The target is a bacterial four-helix bundle protein.

Target sequence: MEQKKFNLEERLIEFCVLALEAIEELPNTKVGKYFEDQIMRSCSSPALNYGEAQAAESRKDFIHKMKIILKELRETSISFKILSRKGVLNTDKSKATMQEVGELIAIFTKSIETAEKNS

Starting minibinder: MLPEEFKEIFKEIKKFVFKNFKRILLFYALISSLKRISRNPNLTPEEKLEEQIEVMKEALEELKEEE

Predicted structure:
């Protein structure tokens, strides 16, 4: 597969990797293990759903998968905000993850809003 | 020369955006990428424009393939 400077699927994969690297710094506690497990699922779901959507879904099925992606991005964002407020995760990688997930949320939110207005 | 090329490519991208959801999604992903380049402190103004033009060329090719 050719490496491109503009590739949303790759951006979602890179986001997942960044989030996974950020949670490596969670403490080995019940809270840390709980959020590690939750974030592993929610941060990987966007790339997986986007990849599946490329496989010839109908337009309505495509929009539905994009809404699922948005939901998972929001869950990831809130999980990181909780960990930041609790003071258990405050590293450069966690801050970069929170910045990127905010940008991804904006992409999907605006896209869904625009598509629903034009339909 | 680069500012004019930016404008021309952006105009072409806008022509395709509102035909379907996938193009709308790629458009907002493009806008996000352009803003990120603009905010990159490690790039000169000329380097920012060069990267933005390349990203827009790649986005335009992907938008054309979504017909």
């Amino acid at each position: 597969m050719e490496q491109k400077k503009f590739n949303l699927e790759e951006r979602l994969i890179e986001f997942c990797v960044l989030a996974l690297e950020a949670i490596e710094e969670l403490p080995n506690t019940k809270v840390g293990k709980y959020f590690e497990d939750q974030i592993m699922r929610s941060c990987s779901s966007p790339a997986l759903n986007y990849g599946e959507a490329q496989a010839a879904e109908s337009r309505k099925d495509f929009i539905h998968k994009m809404k699922i992606i948005l939901k998972e991005l929001r869950e990831t964002s809130i999980s990181f905000k909780i960990l930041s407020r609790k003071g258990v995760l405050n590293t450069d990688k966690s801050k970069a993850t929170m910045q990127e997930v905010g940008e991804l949320i904006a992409i999907f939110t605006k896209s869904i809003e625009t598509a629903e207005k034009n339909s | 020369m680069l500012p004019e090329e930016f404008k021309e490519i952006f105009k072409e991208i806008k022509k395709f955006v509102f035909k379907n959801f996938k193009r709308i999604l790629l458009f907002y992903a493009l806008i996000s990428s352009l803003k990120r380049i603009s905010r990159n402190p490690n790039l000169t103004p000329e380097e920012k424009l060069e990267e933005q033009i390349e990203v827009m060329k790649e986005a335009l090719e992907e938008l054309k393939e979504e017909e």

All structures and binding effects described here are computed predictions, and none has been tested experimentally.

## Position 32: aspartate

The S32D mutant, in the binder's second helix, is predicted to bind worse than the starting design. Ser32 hydrogen-bonds to the target's Arg11 and rests against Ile107. Aspartate forms a salt bridge with Arg11, but brings its negative charge close to the target's Glu103, and that repulsion may outweigh the gain. The starting sequence remains the working design.

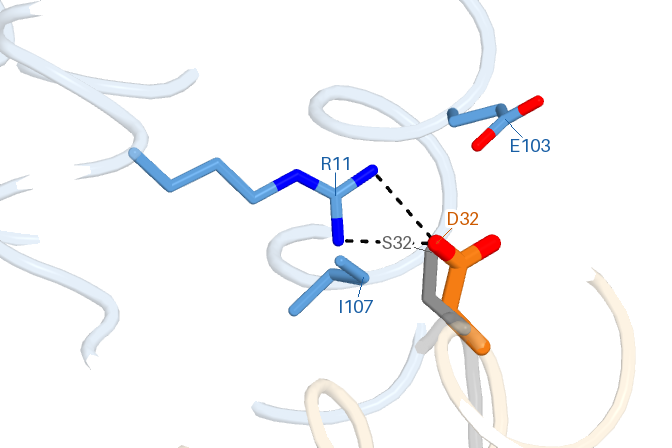
S32D beside the target's Arg11, Glu103 and Ile107, with the old side chain gray, the new one orange and target residues blue. Here and below, any dashes link polar atoms that lie close in one sampled model; the discussion ignores those that don't recur across predictions.

## Position 25: methionine

With L25M, also in the second helix, the modelled interaction gets weaker. Leu25 sits among the target's Leu8, Tyr50, Phe62, Met66, Phe108 and Ser111, a largely hydrophobic pocket. Methionine keeps most of these neighbors but loses Tyr50, so its longer, flexible chain may be a poorer fit. Leucine stays.

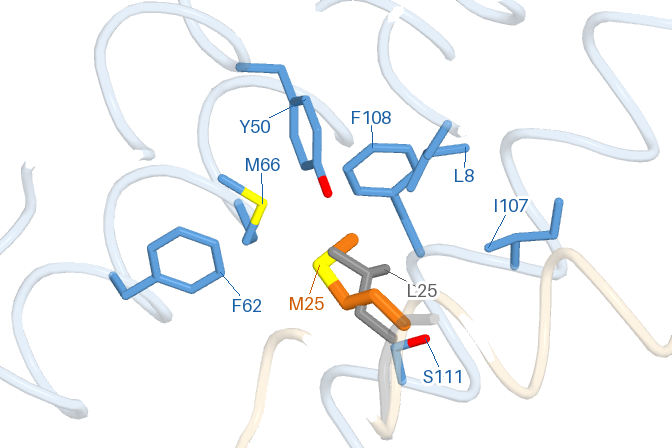
L25M among target residues including Leu8, Tyr50, Phe62 and Met66.

## Position 25: valine

Predicted affinity increases with L25V. Valine gives up the target's Phe62 but retains the rest of the pocket, including Tyr50. Nearby, the binder's Phe21 shifts toward the target's Ser58 and Arg59, and the binder's Lys22 gains a hydrogen bond to the backbone of Gln54. The smaller side chain may let the helix settle more comfortably. This mutant becomes the working design.

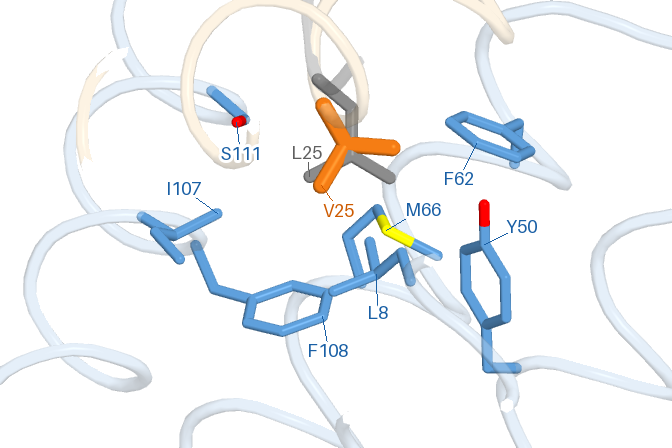
L25V with the target's Leu8, Tyr50, Phe62, Met66 and Phe108.

## Position 22: leucine

The K22L mutant is predicted to bind much more weakly. From the second helix, Lys22 lies against the target's Phe62 and hydrogen-bonds to the backbone of Gln54 and Ala56. Leucine touches Tyr50 and Phe62 but has no amino group to make those bonds, which probably explains the loss. Lysine is kept.

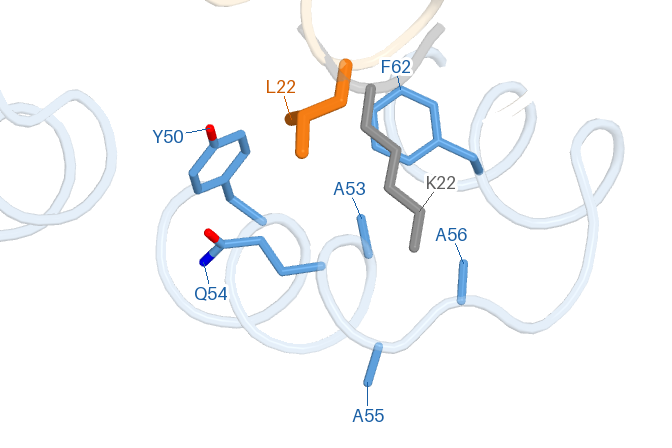
K22L near the target's Tyr50, Gln54, Ala56 and Phe62.

## Position 30: threonine

Predicted affinity decreases with L30T in the second helix. Leu30 leans on Phe6, in a loop near the target's N-terminus, whereas the shorter, more polar threonine only grazes the ring. New contacts from the binder's third helix to the target's Lys4 and Lys5 apparently fail to compensate, and the replacement is dropped.

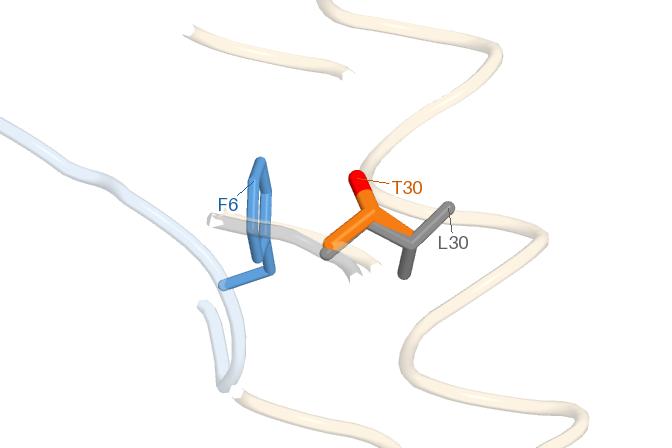
L30T next to the target's Phe6.

## Position 22: phenylalanine

K22F makes the modelled interaction far weaker. The ring meets the target's Tyr50 and Gln54, but lysine's backbone hydrogen bonds and its contact with Phe62 disappear. As with leucine, hydrophobic surface seems a poor substitute for a hydrogen-bond donor, so Lys22 remains.

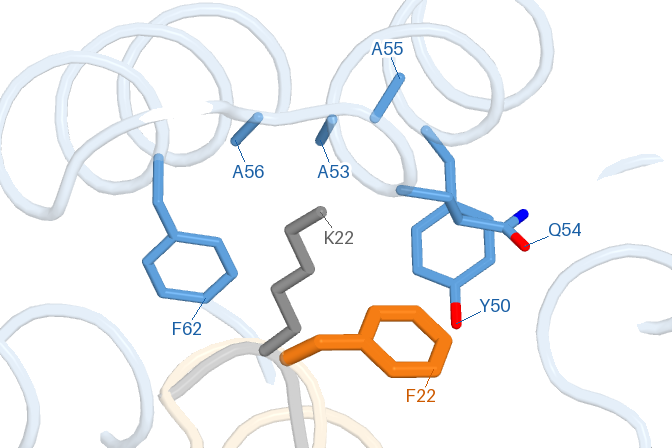
K22F with the target's Tyr50, Gln54, Ala56 and Phe62.

## Position 33: isoleucine

The S33I mutant is predicted to bind more tightly. Ser33, in the second helix, only brushes the target's Arg11, while isoleucine lies against Phe6. Covering that ring with a nonpolar side chain plausibly outweighs a lost salt bridge between the binder's Arg39 and the target's Glu103. Ile33 joins Val25 in the working design.

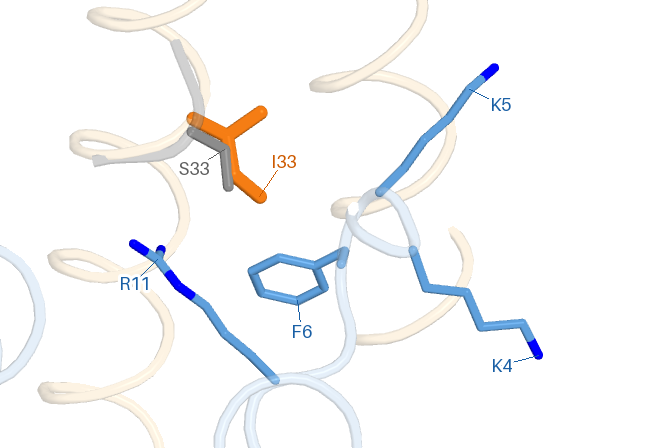
S33I near the target's Lys4, Lys5, Phe6 and Arg11.

## Position 22: isoleucine

With K22I, predicted affinity decreases sharply. Isoleucine keeps only the contact with the target's Phe62. Like leucine and phenylalanine, it cannot hydrogen-bond to the backbone of Gln54 and Ala56, which strengthens the case that those bonds matter. The working design is unchanged.

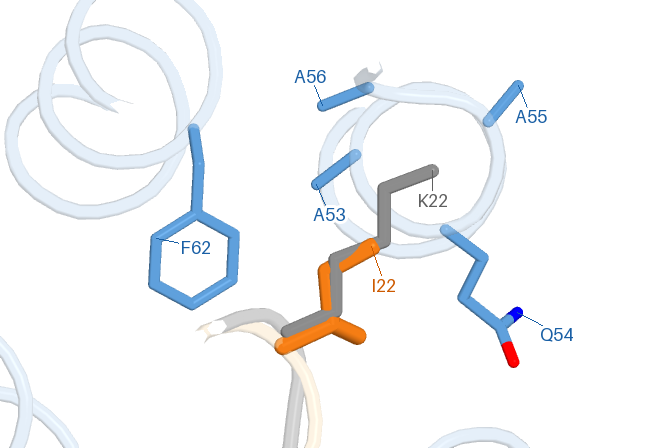
K22I beside the target's Gln54, Ala56 and Phe62.

## Positions 28, 29 and 58

A mutant combining Y28D and A29W in the second helix with E58Y in the third is predicted to bind far worse. Tyr28 lies across the target's Ile107, Lys110, Ser111 and Thr114, hydrogen-bonding to Thr114. Aspartate retains just Lys110 and a hydrogen bond to Ser111.

The other replacements add contacts. Trp29 extends alanine's reach from the target's Leu8 and Ile107 to Phe6, Asn7 and Arg11. Tyr58 lies along Lys4, Lys5 and Phe6, where glutamate hardly reached Lys5. Losing the Tyr28 ring is a plausible cause, but the effects cannot be separated, and none of these replacements is kept.

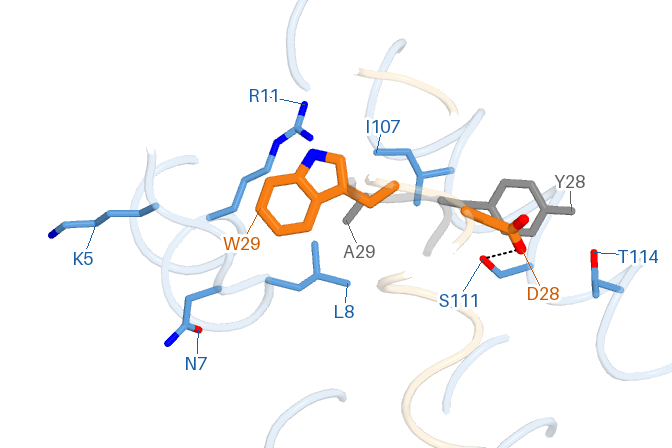
Y28D and A29W with target residues including Leu8, Arg11, Ile107, Ser111 and Thr114.

## Positions 25, 28 and 29

Combining V25F, Y28D and A29W also makes the modelled interaction much weaker. No reliable bound arrangement emerges, so the new contacts are unknown. Phenylalanine may crowd the pocket that suits valine, while aspartate again removes the Tyr28 ring, but no single replacement can be blamed. The mutant is set aside.

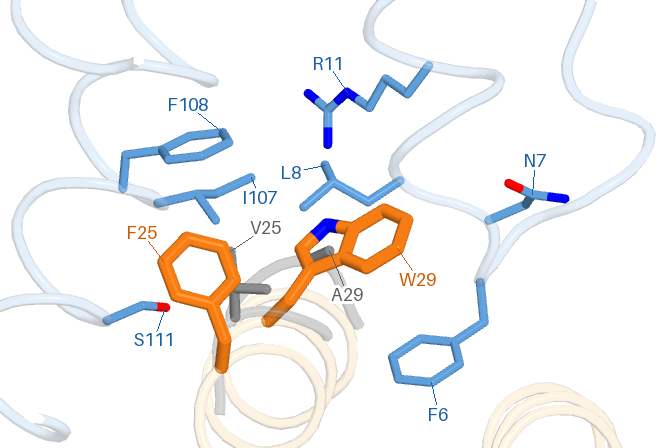
V25F and A29W near the target's Phe6, Leu8, Arg11, Ile107 and Phe108.

## Position 32: asparagine

S32N leaves predicted affinity about the same. Asparagine preserves serine's hydrogen bond to the target's Arg11 and its contact with Ile107, and adds a hydrogen bond to Glu103. The extra bond brings no clear benefit, but a neutral polar group seems better tolerated between these opposite charges than aspartate. Serine stays.

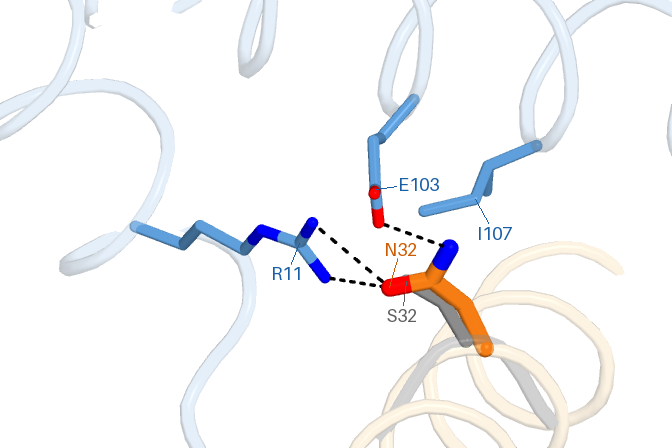
S32N with the target's Arg11, Glu103 and Ile107.

## Position 21: lysine

The F21K mutant is predicted to bind far more weakly, and the model cannot place it on the target with confidence. Phe21, in the second helix, rests against the target's Ser58, Arg59 and Phe62. Lysine would remove that aromatic packing and could put a positive charge near Arg59. Phe21 is retained.

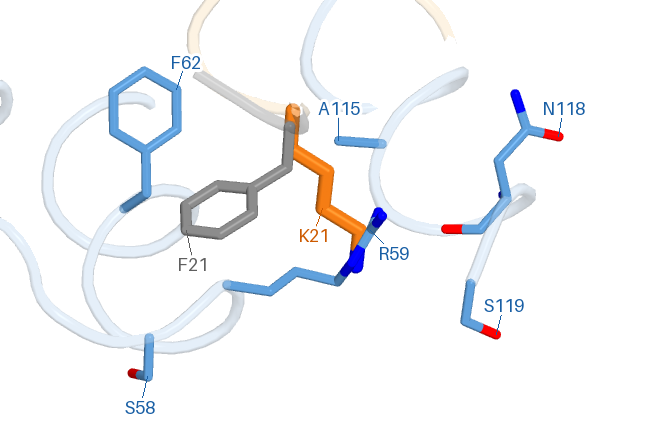
F21K laid onto the earlier design's pose, near the target's Ser58, Arg59 and Phe62.

## Position 29: phenylalanine

With A29F, the modelled interaction gets stronger. Alanine reaches only the target's Leu8 and Ile107, while the ring also meets Phe6, Asn7 and Arg11, apparently filling unused space. The salt bridge from the binder's Arg39 to the target's Glu103 returns too. Tryptophan touched the same residues in a combined mutant, so bulk here may not have been that mutant's problem. Phe29 enters the working design.

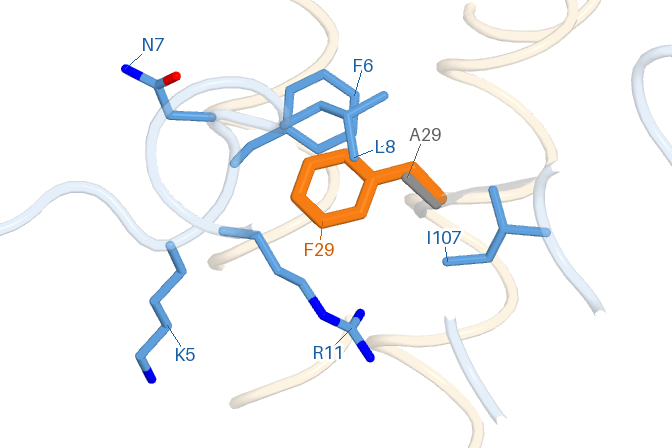
A29F among the target's Phe6, Asn7, Leu8, Arg11 and Ile107.

## Positions 9, 18 and 32

Predicted affinity decreases steeply when I9L, F18K and S32D are made together, and the complex has no dependable pose. In the binder's first helix, Ile9 makes no lasting target contact and Phe18 only skims the target's Thr114 and Asn118. Asp32 was unfavorable alone and may again repel the target's Glu103, but these contacts do not explain so large a drop. None is carried forward.

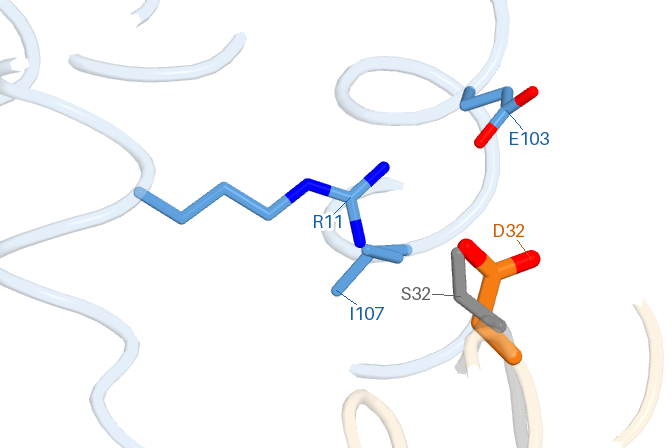
S32D laid onto the earlier design's pose, beside the target's Arg11, Glu103 and Ile107.

## Position 34: methionine

The L34M mutant is predicted to bind much worse, with no trustworthy placement on the target. Leu34, in the second helix, has no persistent target contact, so the interface offers no explanation. It may help hold the binder's own helices together. Leucine stays.

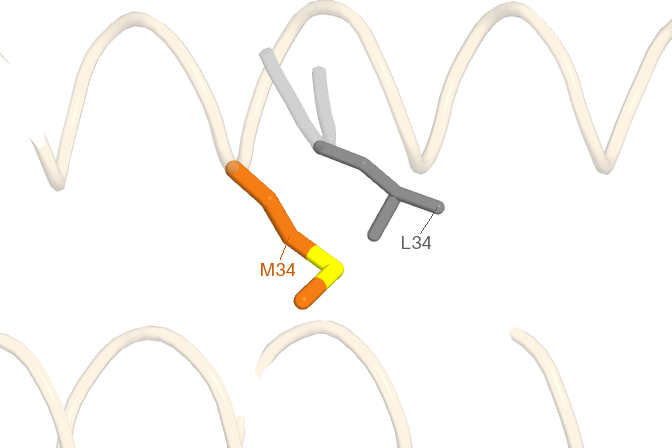
L34M laid onto the earlier design's pose, with no target residue close enough to be drawn.

## Positions 18, 26 and 59

The mutant carrying F18S, L26I and A59F is predicted to bind better. In the first helix, Ser18 gives up phenylalanine's faint contacts with the target's Thr114 and Asn118. In the second, Ile26 keeps leucine's contact with Leu8 but lets go of Phe6. In the third, Phe59 meets the target's Phe6 with a ring in place of alanine's methyl group.

Elsewhere, the binder's Val25 gains the target's Phe62 and its Val55 gains Phe6, while its Leu30 loses Phe6 and its Phe29 loses Ile107. Aromatic packing around Phe6 may help, though no replacement can be credited alone. All three are kept.

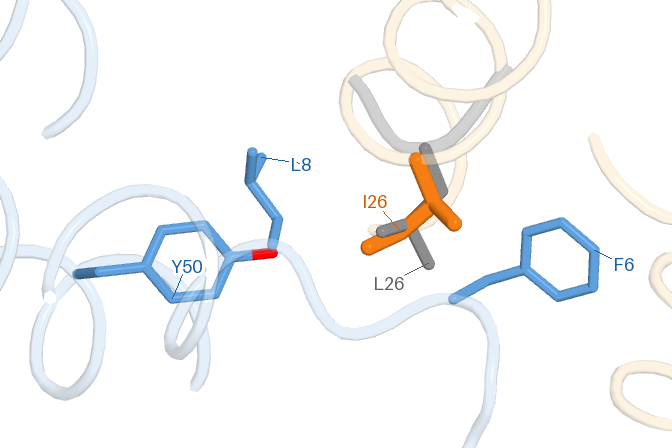
L26I with the target's Phe6, Leu8 and Tyr50.

## What the predictions favor

The best design overall carries F18S, L25V, L26I, A29F, S33I and A59F, and is predicted to bind far more tightly than the starting design, with a confidently modelled interface.

Final sequence: MLPEEFKEIFKEIKKFVSKNFKRIVIFYFLISILKRISRNPNLTPEEKLEEQIEVMKEFLEELKEEE

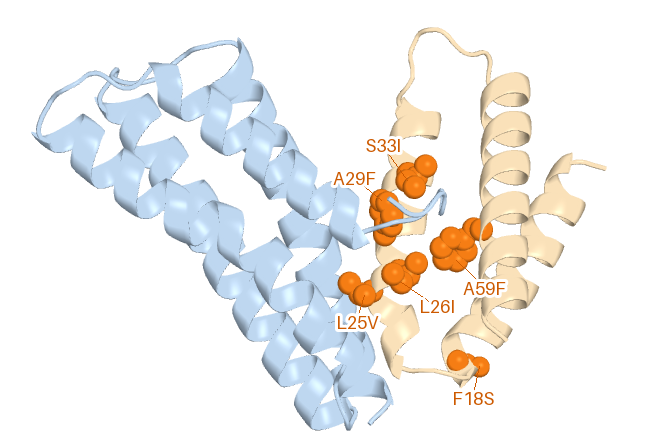
The final complex, with the target pale blue, the binder pale orange and side chains that differ from the start as orange spheres.

The binder's second helix carries most of the interface. The predictions favor a compact hydrophobic residue at position 25, in the pocket lined by the target's Leu8, Tyr50, Met66 and Phe108. They also favor Phe21 against the target's Phe62, and Lys22 bonding to the backbone of Gln54 and Ala56. Tyr28 covers the target's surface from Ile107 to Thr114, though it was never replaced alone.

Around the target's Phe6, the models favor nonpolar side chains: Phe29 and Ile33 each help individually, and Phe59 arrives as part of a favorable combination. The binder's Glu58 and Glu66 pair with the neighboring Lys5 and Lys4. Near the target's Arg11 and Glu103, position 32 suits a neutral polar residue such as serine or asparagine.

The predictions argue against hydrophobic replacements for Lys22, lysine at 21, methionine at 25, threonine at 30 and aspartate at 32. They also favor leaving Leu34 alone, even though it makes no steady contact with the target.